Interviewer: What is the starting design, and how does it sit?

Designer: It is a 68-residue minibinder against an ATP-binding cassette domain-containing protein from a Micrarchaeota archaeon. Every structure and binding effect here is computed, and none is measured.

Interviewer: So we have these sequences.

Target: MIEVGNFSLRIKERQILDRIDFAIGKGEALGVSGSMGSGKTSLLYCLKGIIPKMKKGELSGGIKIAGKGSDGLRKDVGIVFQDPNDQIFSKTVYDEVCFGLRNHGHSGAVLEEKAEEALNMMGLWNRRNEDPFVLSHGQRQKLAIASVLAMEPEVLLLDEPTASLDHHTTVEVYRKLDELREEGNTIVVVEHDTDMLVSFADKFLIIDHGMQKAFGDEEIFHNPEVEQAGVKIPWGLKEEKG

Starting binder: MSREERLREIVSDLTGDEELFEVFLNFAERYFSNRRGYFESEEAIFKRIQKNIESTMARNNFDFSFLD

Co-folded model of the target and the binder:
């Protein structure tokens, strides 16, 4: 589903990503971790096509999603950004979800059904007429996820989707992500806290200073280079040493 | 330049589509009013508005060919 081959990114003479190489299958979940400033967000921007379409960057290597290269923003790839305040703009919760649906040509009863389904999935249907500015931070993040889900992407990218959420809300978000994976969606989640990643993802990618330090299943967390990259070793895996 | 003129300039630099212009201008005016913070400069608010519109356009798969 996602194939990244010897992929590098340079911006203004700075090497942001250096020869990233991995592949994940359809319906797989990838957990991406690494130190702050390691290039994780830039990788998501490249997967979506924001770089180079909206933001400058010199690319080498390649990215294929569903066997296709990029000639712009990938419309079958959804992205949820790190801060909901940087991605929610509409007057009501309902309008926020409908904005992308209208851009994809939906209207009338079909649009209404898709918007209701997405808002119900995230528990926001009863608040659909409220101004998003009065929602809690966690509720705004759920709204951002709902607006992407309404467009029914094949691949979902999430940039630290739970960083500012309490534990209960974090568990709820991951349960919804797990349901989406079981329905066949391919999911890439960037998180600093690896405890939730290890219980959710099938494969893991560790990036430090733009360089790929490890890629594989949960066994990578026994690799000393992963800890040296400043990645928190998941609590459950510490107890399994020996 | 007045706040209104500055907001119109920011939105016009991001889209030439008339329907999108009106949608984003309405957002920008509302966002500015809600961010009446005494601890935030007007320039910082303008930058956040621009960032939000760019992210919204990317997330909702709008065509950015005019940015080429």
């Amino acid at each position: 589903m996602i194939e990244v081959g010897n992929f590098s990114l340079r911006i203004k003479e700075r090497q942001i990503l250096d020869r990233i190489d991995f592949a994940i299958g359809k319906g797989e979940a990838l957990g991406v971790s690494g130190s702050m400033g390691s290039g994780k967000t830039s990788l998501l921007y490249c997967l979506k096509g924001i770089i180079p379409k909206m933001k400058k960057g010199e690319l080498s290597g390649g990215i294929k999603i569903a066997g296709k290269g990029s000639d712009g923003l990938r419309k079958d790839v959804g992205i949820v950004f790190q801060d909901p305040n940087d991605q929610i703009f509409s007057k009501t919760v309902y309008d926020e979800v409908c904005f992308g649906l209208r851009n994809h040509g939906h209207s009338g009863a079909v649009l209404e059904e898709k918007a209701e389904e997405a808002l119900n999935m995230m528990g926001l249907w009863n608040r659909r007429n409220e101004d998003p500015f009065v929602l809690s931070h966690g509720q705004r993040q759920k709204l951002a996820i709902a607006s992407v889900l309404a467009m029914e992407p094949e691949v979902l990218l999430l940039d630290e989707p739970t960083a500012s959420l309490d534990h209960h809300t974090t568990v709820e978000v991951y349960r919804k992500l797990d349901e989406l994976r079981e329905e066949g969606n391919t999911i890439v989640v960037v998180e600093h806290d690896t405890d939730m990643l290890v219980s959710f993802a099938d494969k893991f990618l560790i990036i430090d200073h733009g360089m790929q330090k490890a890629f594989g299943d949960e066994e990578i967390f026994h690799n000393p280079e992963v800890e040296q990259a400043g990645v928190k070793i998941p609590w459950g895996l510490k107890e399994e040493k020996g | 330049m007045s706040r209104e003129e500055r907001l119109r300039e920011i939105v016009s630099d991001l889209t030439g589509d008339e329907e999108l212009f009106e949608v984003f201008l309405n957002f920008a005016e509302r966002y500015f009013s809600n961010r009446r913070g005494y601890f935030e400069s007007e320039e910082a608010i303008f930058k956040r508005i621009q960032k939000n519109i760019e992210s919204t356009m990317a997330r909702n798969n709008f065509d950015f060919s005019f940015l080429d």

Which parts meet?

Designer: Binder helix 2 lies against the target's Phe89, Phe99 and Phe133. Helix 3 runs past the target's Asp86, Gln87 and Phe81, and the tail loop reaches its Lys53 and Met54.

Interviewer: With that as the reference, what do N26D, N34F and R59E do?

Designer: They are predicted to be harmless, and the reference stays. In helix 3, Glu59 loses arginine's salt bridge to target Glu96 but still hydrogen-bonds to target Gln87 and Ser147. In helix 2, Phe34 keeps the contact with target Phe133, and Asp26 only grazes the target.

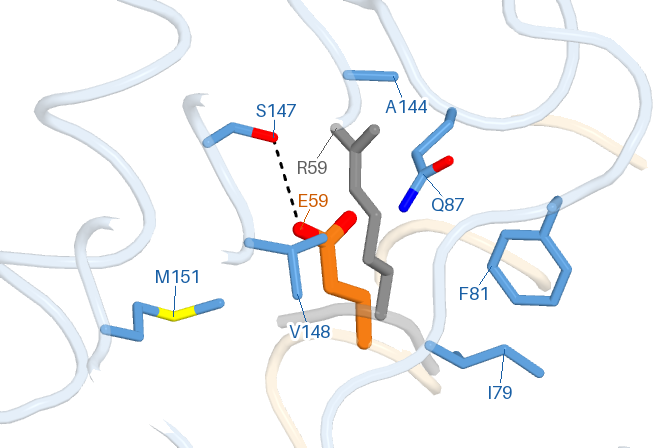
R59E near target Gln87 and Ser147, with the old side chain gray, the new orange and target residues blue. Each close-up shows one of several predicted models, with close polar atoms joined by dashes; a bond that most other predictions lack is treated as absent in the text.

Interviewer: And F24E, K51Q and A58R?

Designer: The modelled interaction gets much weaker, with no reliable pose. Binder Phe24 and Ala58 meet hydrophobic patches in the reference, where charges may fit poorly, and glutamine cannot reproduce Lys51's salt bridge to target Asp86.

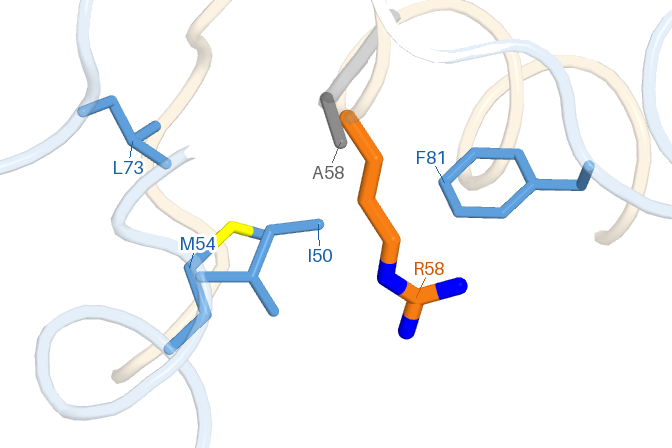
A58R beside target Ile50 and Met54.

Interviewer: What about Y31F, S65N and L67E?

Designer: Their computed effect is neutral, so none is kept. Position 31 loses steady contact with target Phe133, and both tail positions stop brushing target Lys53. Those contacts seem dispensable here.

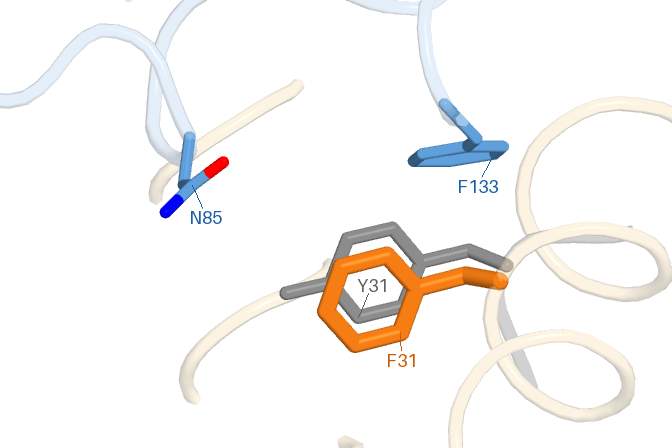
Y31F near target Asn85 and Phe133.

Interviewer: How do R59I and F64I fare?

Designer: The modelled interaction barely changes, and the reference stands. Ile59 trades arginine's polar bonds for packing against target Phe81 and Gln87. In the tail, Ile64 keeps target Leu73 but lets go of Lys53 and Met54.

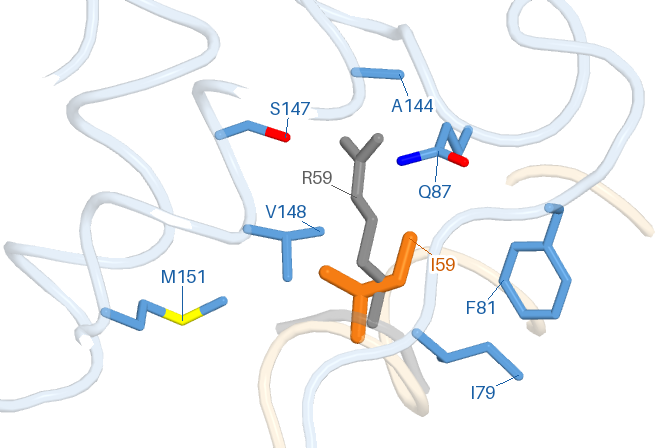
R59I among target Phe81, Gln87 and Val148.

Interviewer: What comes of F27I, N34V, N52R and N61T?

Designer: The set is computed to be unfavorable, and its pose is uncertain. In the reference, binder Asn52 hydrogen-bonds to the target backbone at Asn85 and Ile88, while the tail's Asn61 bonds to target Lys48, Lys75 and His104. Differently shaped side chains may disrupt these bonds, though four substitutions obscure the cause.

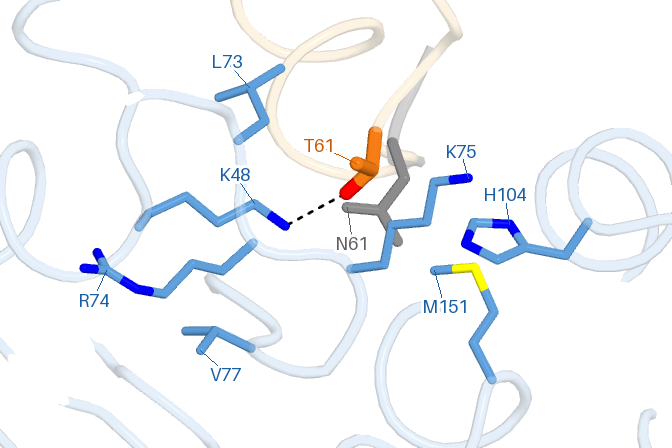
N61T near target Lys48, Lys75 and His104.

Interviewer: And a round with R30K, E54Y and F64V?

Designer: It is predicted to be harmless, without displacing the reference. Lys30 retains only the salt bridge to target Asp131. Tyr54 exchanges a salt bridge for packing on target Ile50 and Met54, and Val64 keeps phenylalanine's partners. Gains and losses may cancel.

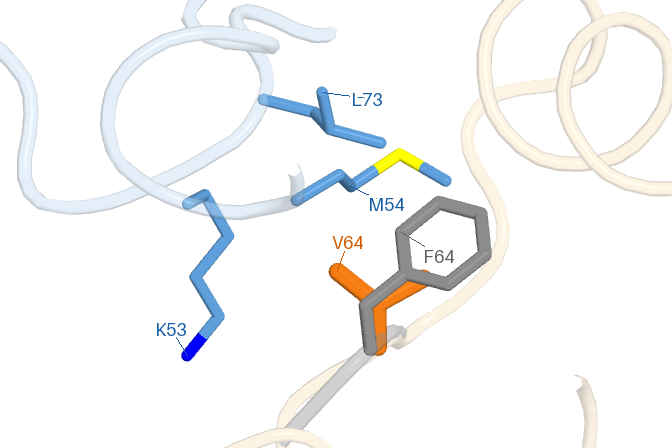
F64V beside target Lys53, Met54 and Leu73.

Interviewer: What if R59I comes with S65K?

Designer: The modelled interaction gets stronger, and this becomes the reference. Ile59 again rests against target Phe81 and Gln87, while Lys65 makes no lasting contact. Since R59I with F64I is neutral, the accompanying substitution seems to matter, but the contacts don't settle how.

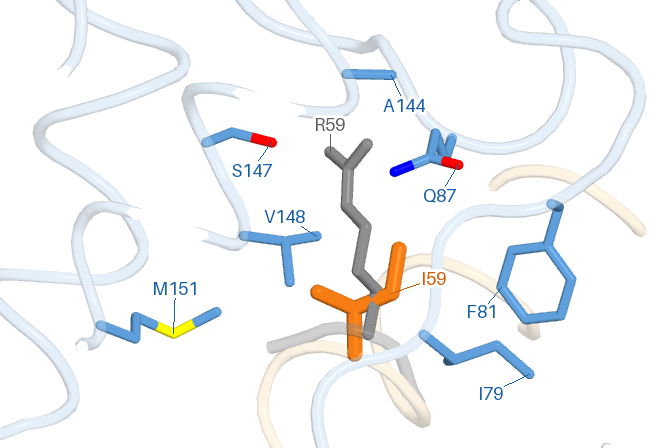
R59I with target Phe81, Gln87 and Ser147.

Interviewer: From there, R30E, K51D and I59F?

Designer: They are predicted to be very harmful, and no dependable pose emerges. Asp51 would put a negative charge by target Asp86, formerly its position's salt-bridge partner. Glu30 replaces an arginine bonded to the target backbone, and Phe59 may crowd target Phe81.

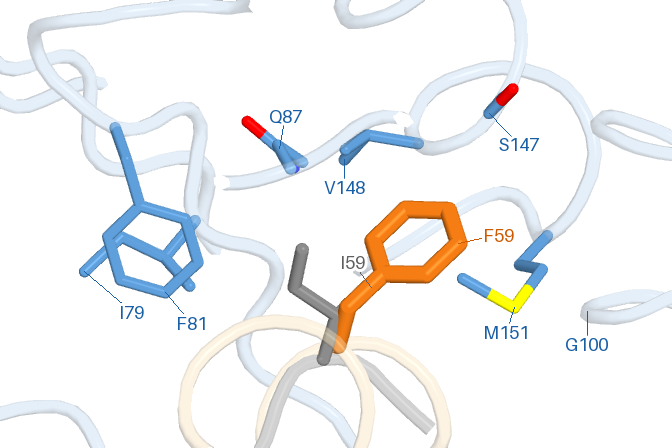
I59F near target Phe81, Gln87 and Val148.

Interviewer: What do L20V, F27I, R30W and L67W bring?

Designer: Together they are computed to be strongly favorable, giving a new reference. Ile27 touches both target Phe89 and Phe99, where phenylalanine reaches only Phe89. Trp30 gives up backbone hydrogen bonds but stays against target Lys91, and Val20 sits clear. Trp67 takes a previously unengaged tail position onto target Lys53 and Met54, hydrogen-bonding to the latter's backbone. Broader hydrophobic packing plausibly explains the gain, though no substitution is isolated.

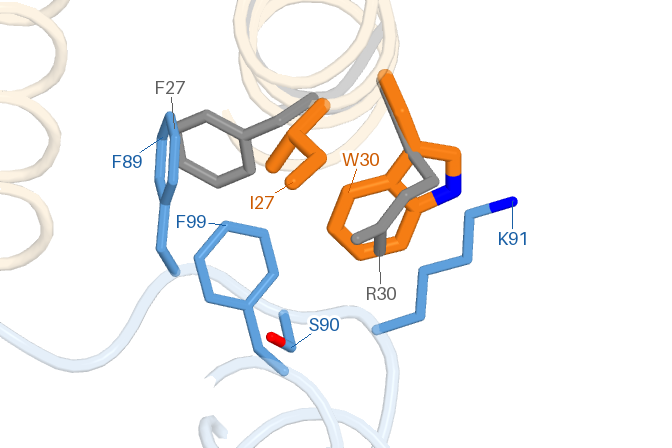
R30W and F27I by target Phe89, Lys91 and Phe99, with the old binder laid onto the new pose.

Interviewer: Then A28L, K51E, N61D and F64V?

Designer: The modelled interaction gets far weaker, and the placement is unreliable. Glu51 could be repelled by target Asp86, and Asp61 alters the side chain bonded to target Lys48. Leu28 adds bulk near target Phe89, whereas F64V appears in an earlier neutral round.

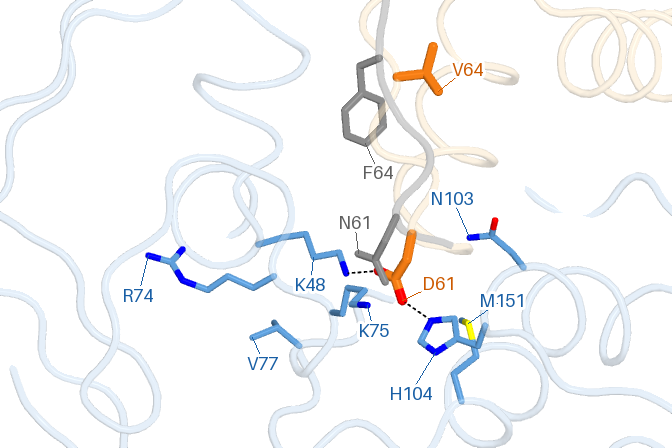
N61D and F64V, with target Lys48, Lys75 and His104.

Interviewer: How about E54D, A58Q, N61T and F62A?

Designer: That combination is predicted to be very harmful, again without a trustworthy pose. Ala62 removes a ring lying against target Phe99 and Asn103, Gln58 brings polarity to target Ile50 and Met54, and binder Asn61 is replaced again. Any of these could contribute.

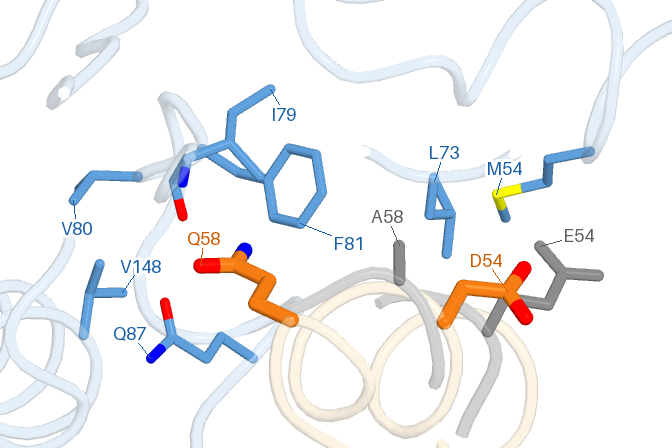
A58Q and E54D near target Met54 and Phe81, with the variant laid onto the earlier pose.

Interviewer: And R35V, N52W, F62L and W67D?

Designer: This round is computed to be highly unfavorable, with the pose in doubt. Valine cannot make binder Arg35's salt bridge to target Asp131, Trp52 may be too large beside the target backbone, and two aromatic contacts in the tail are sacrificed.

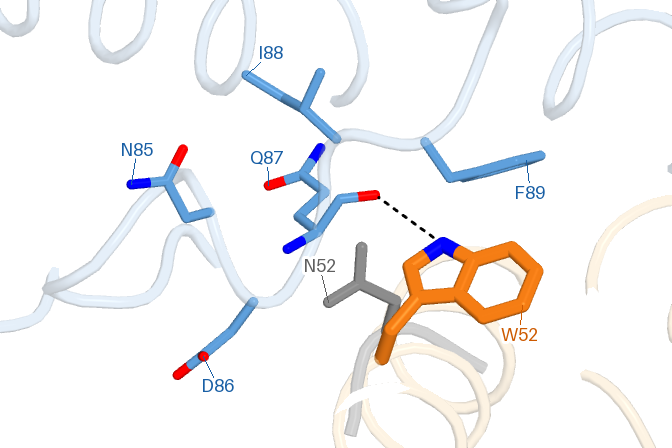
N52W beside target Asp86, Ile88 and Phe89.

Interviewer: What happens with N61S and F66D?

Designer: The modelled interaction gets much weaker, so both are dropped. Ser61 preserves the contacts with target Lys48 and Lys75, and Asp66 even gains a salt bridge to target Lys53. But helix 2 loses packing on target Phe89 and Phe99, which may be the real cost.

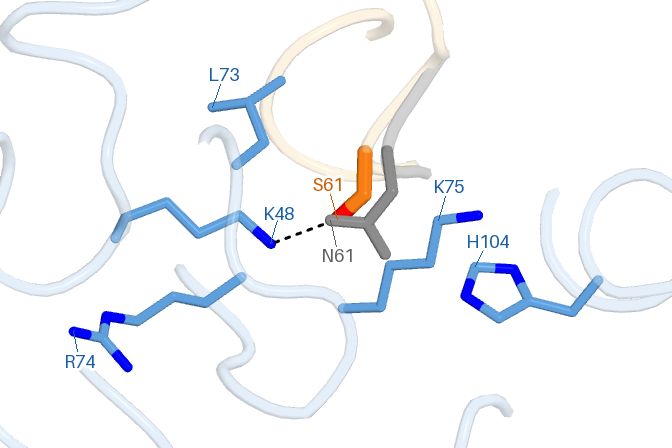
N61S near target Lys48 and Lys75.

Interviewer: What about V23Q, A58L and F66D?

Designer: These are predicted to be helpful, and the reference takes all three. Gln23 stays on target Phe99 and adds a hydrogen bond to target Asn103. Leu58 leaves target Met54 and spans Ile50, Leu73 and Phe81, apparently filling hydrophobic space alanine cannot. Asp66 has no steady partner. Its presence here casts suspicion on N61S in the previous round.

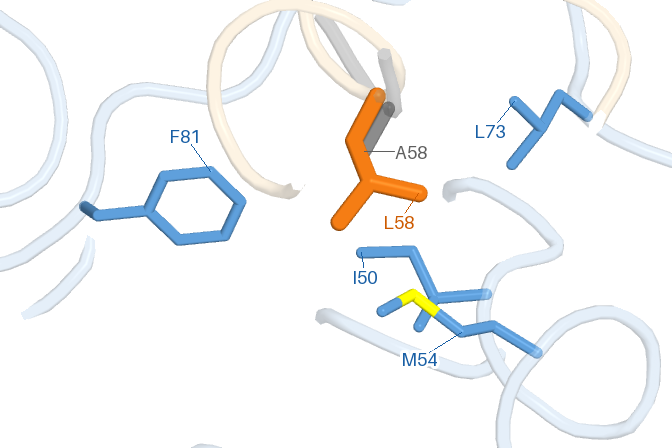
A58L among target Ile50, Leu73 and Phe81.

Interviewer: And W30N with W67L?

Designer: The pair is computed to be strongly unfavorable. Asn30 leaves target Lys91 for Phe133 and the Phe89 backbone, while Leu67 still touches target Lys53 and Met54. Binder Ile27 and Tyr31 lose aromatic partners, and Gln23 its hydrogen bond. The new polar contacts seemingly cannot make up for that.

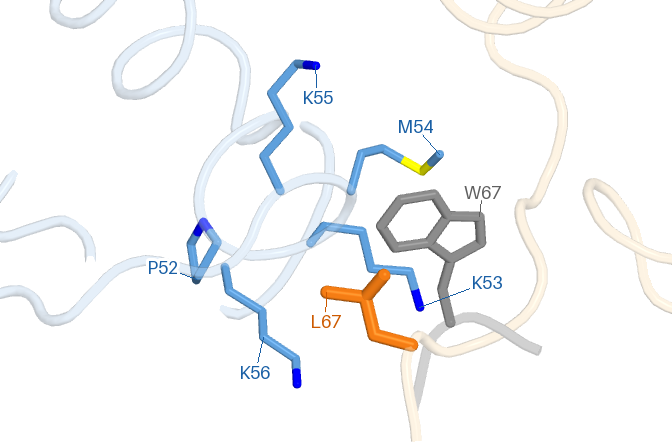
W67L beside target Lys53, Met54 and Lys56.

Interviewer: Which design is best overall?

Designer: The one carrying L20V, V23Q, F27I, R30W, A58L, R59I, S65K, F66D and L67W. It is predicted to bind far better than the start, with a confidently modelled interface.

Final binder: MSREERLREIVSDLTGDEEVFEQFLNIAEWYFSNRRGYFESEEAIFKRIQKNIESTMLINNFDFKDWD

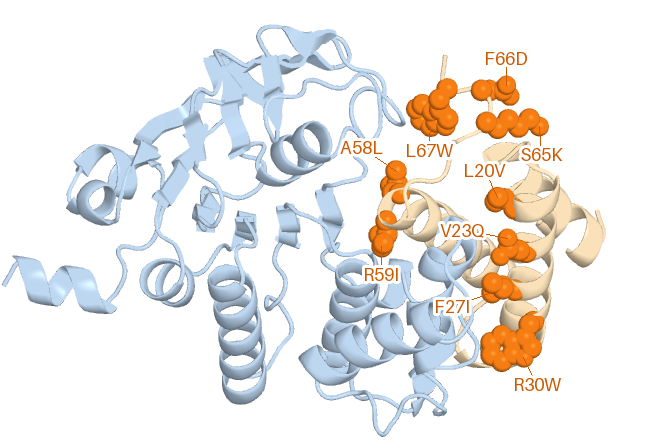
The final complex, with the target pale blue, the binder pale orange and side chains that differ from the start as orange spheres.

Interviewer: So what does this target want?

Designer: The predictions favor hydrophobic cover for the target's Phe89 and Phe99, from binder Phe24, Ile27, Tyr31 and Phe62, with Gln23 bonding at the edge. They favor branched nonpolar residues at binder positions 58 and 59 around target Phe81, and tryptophans at 30 and 67. Among the binder's polar residues, they favor keeping Arg35 by target Asp131, Lys51 by target Asp86, and asparagines at 52 and 61. They disfavor acids at 51, polar groups at 58 and trading hydrophobic packing for extra polar bonds. Because substitutions always come in groups, each single-position preference remains an inference.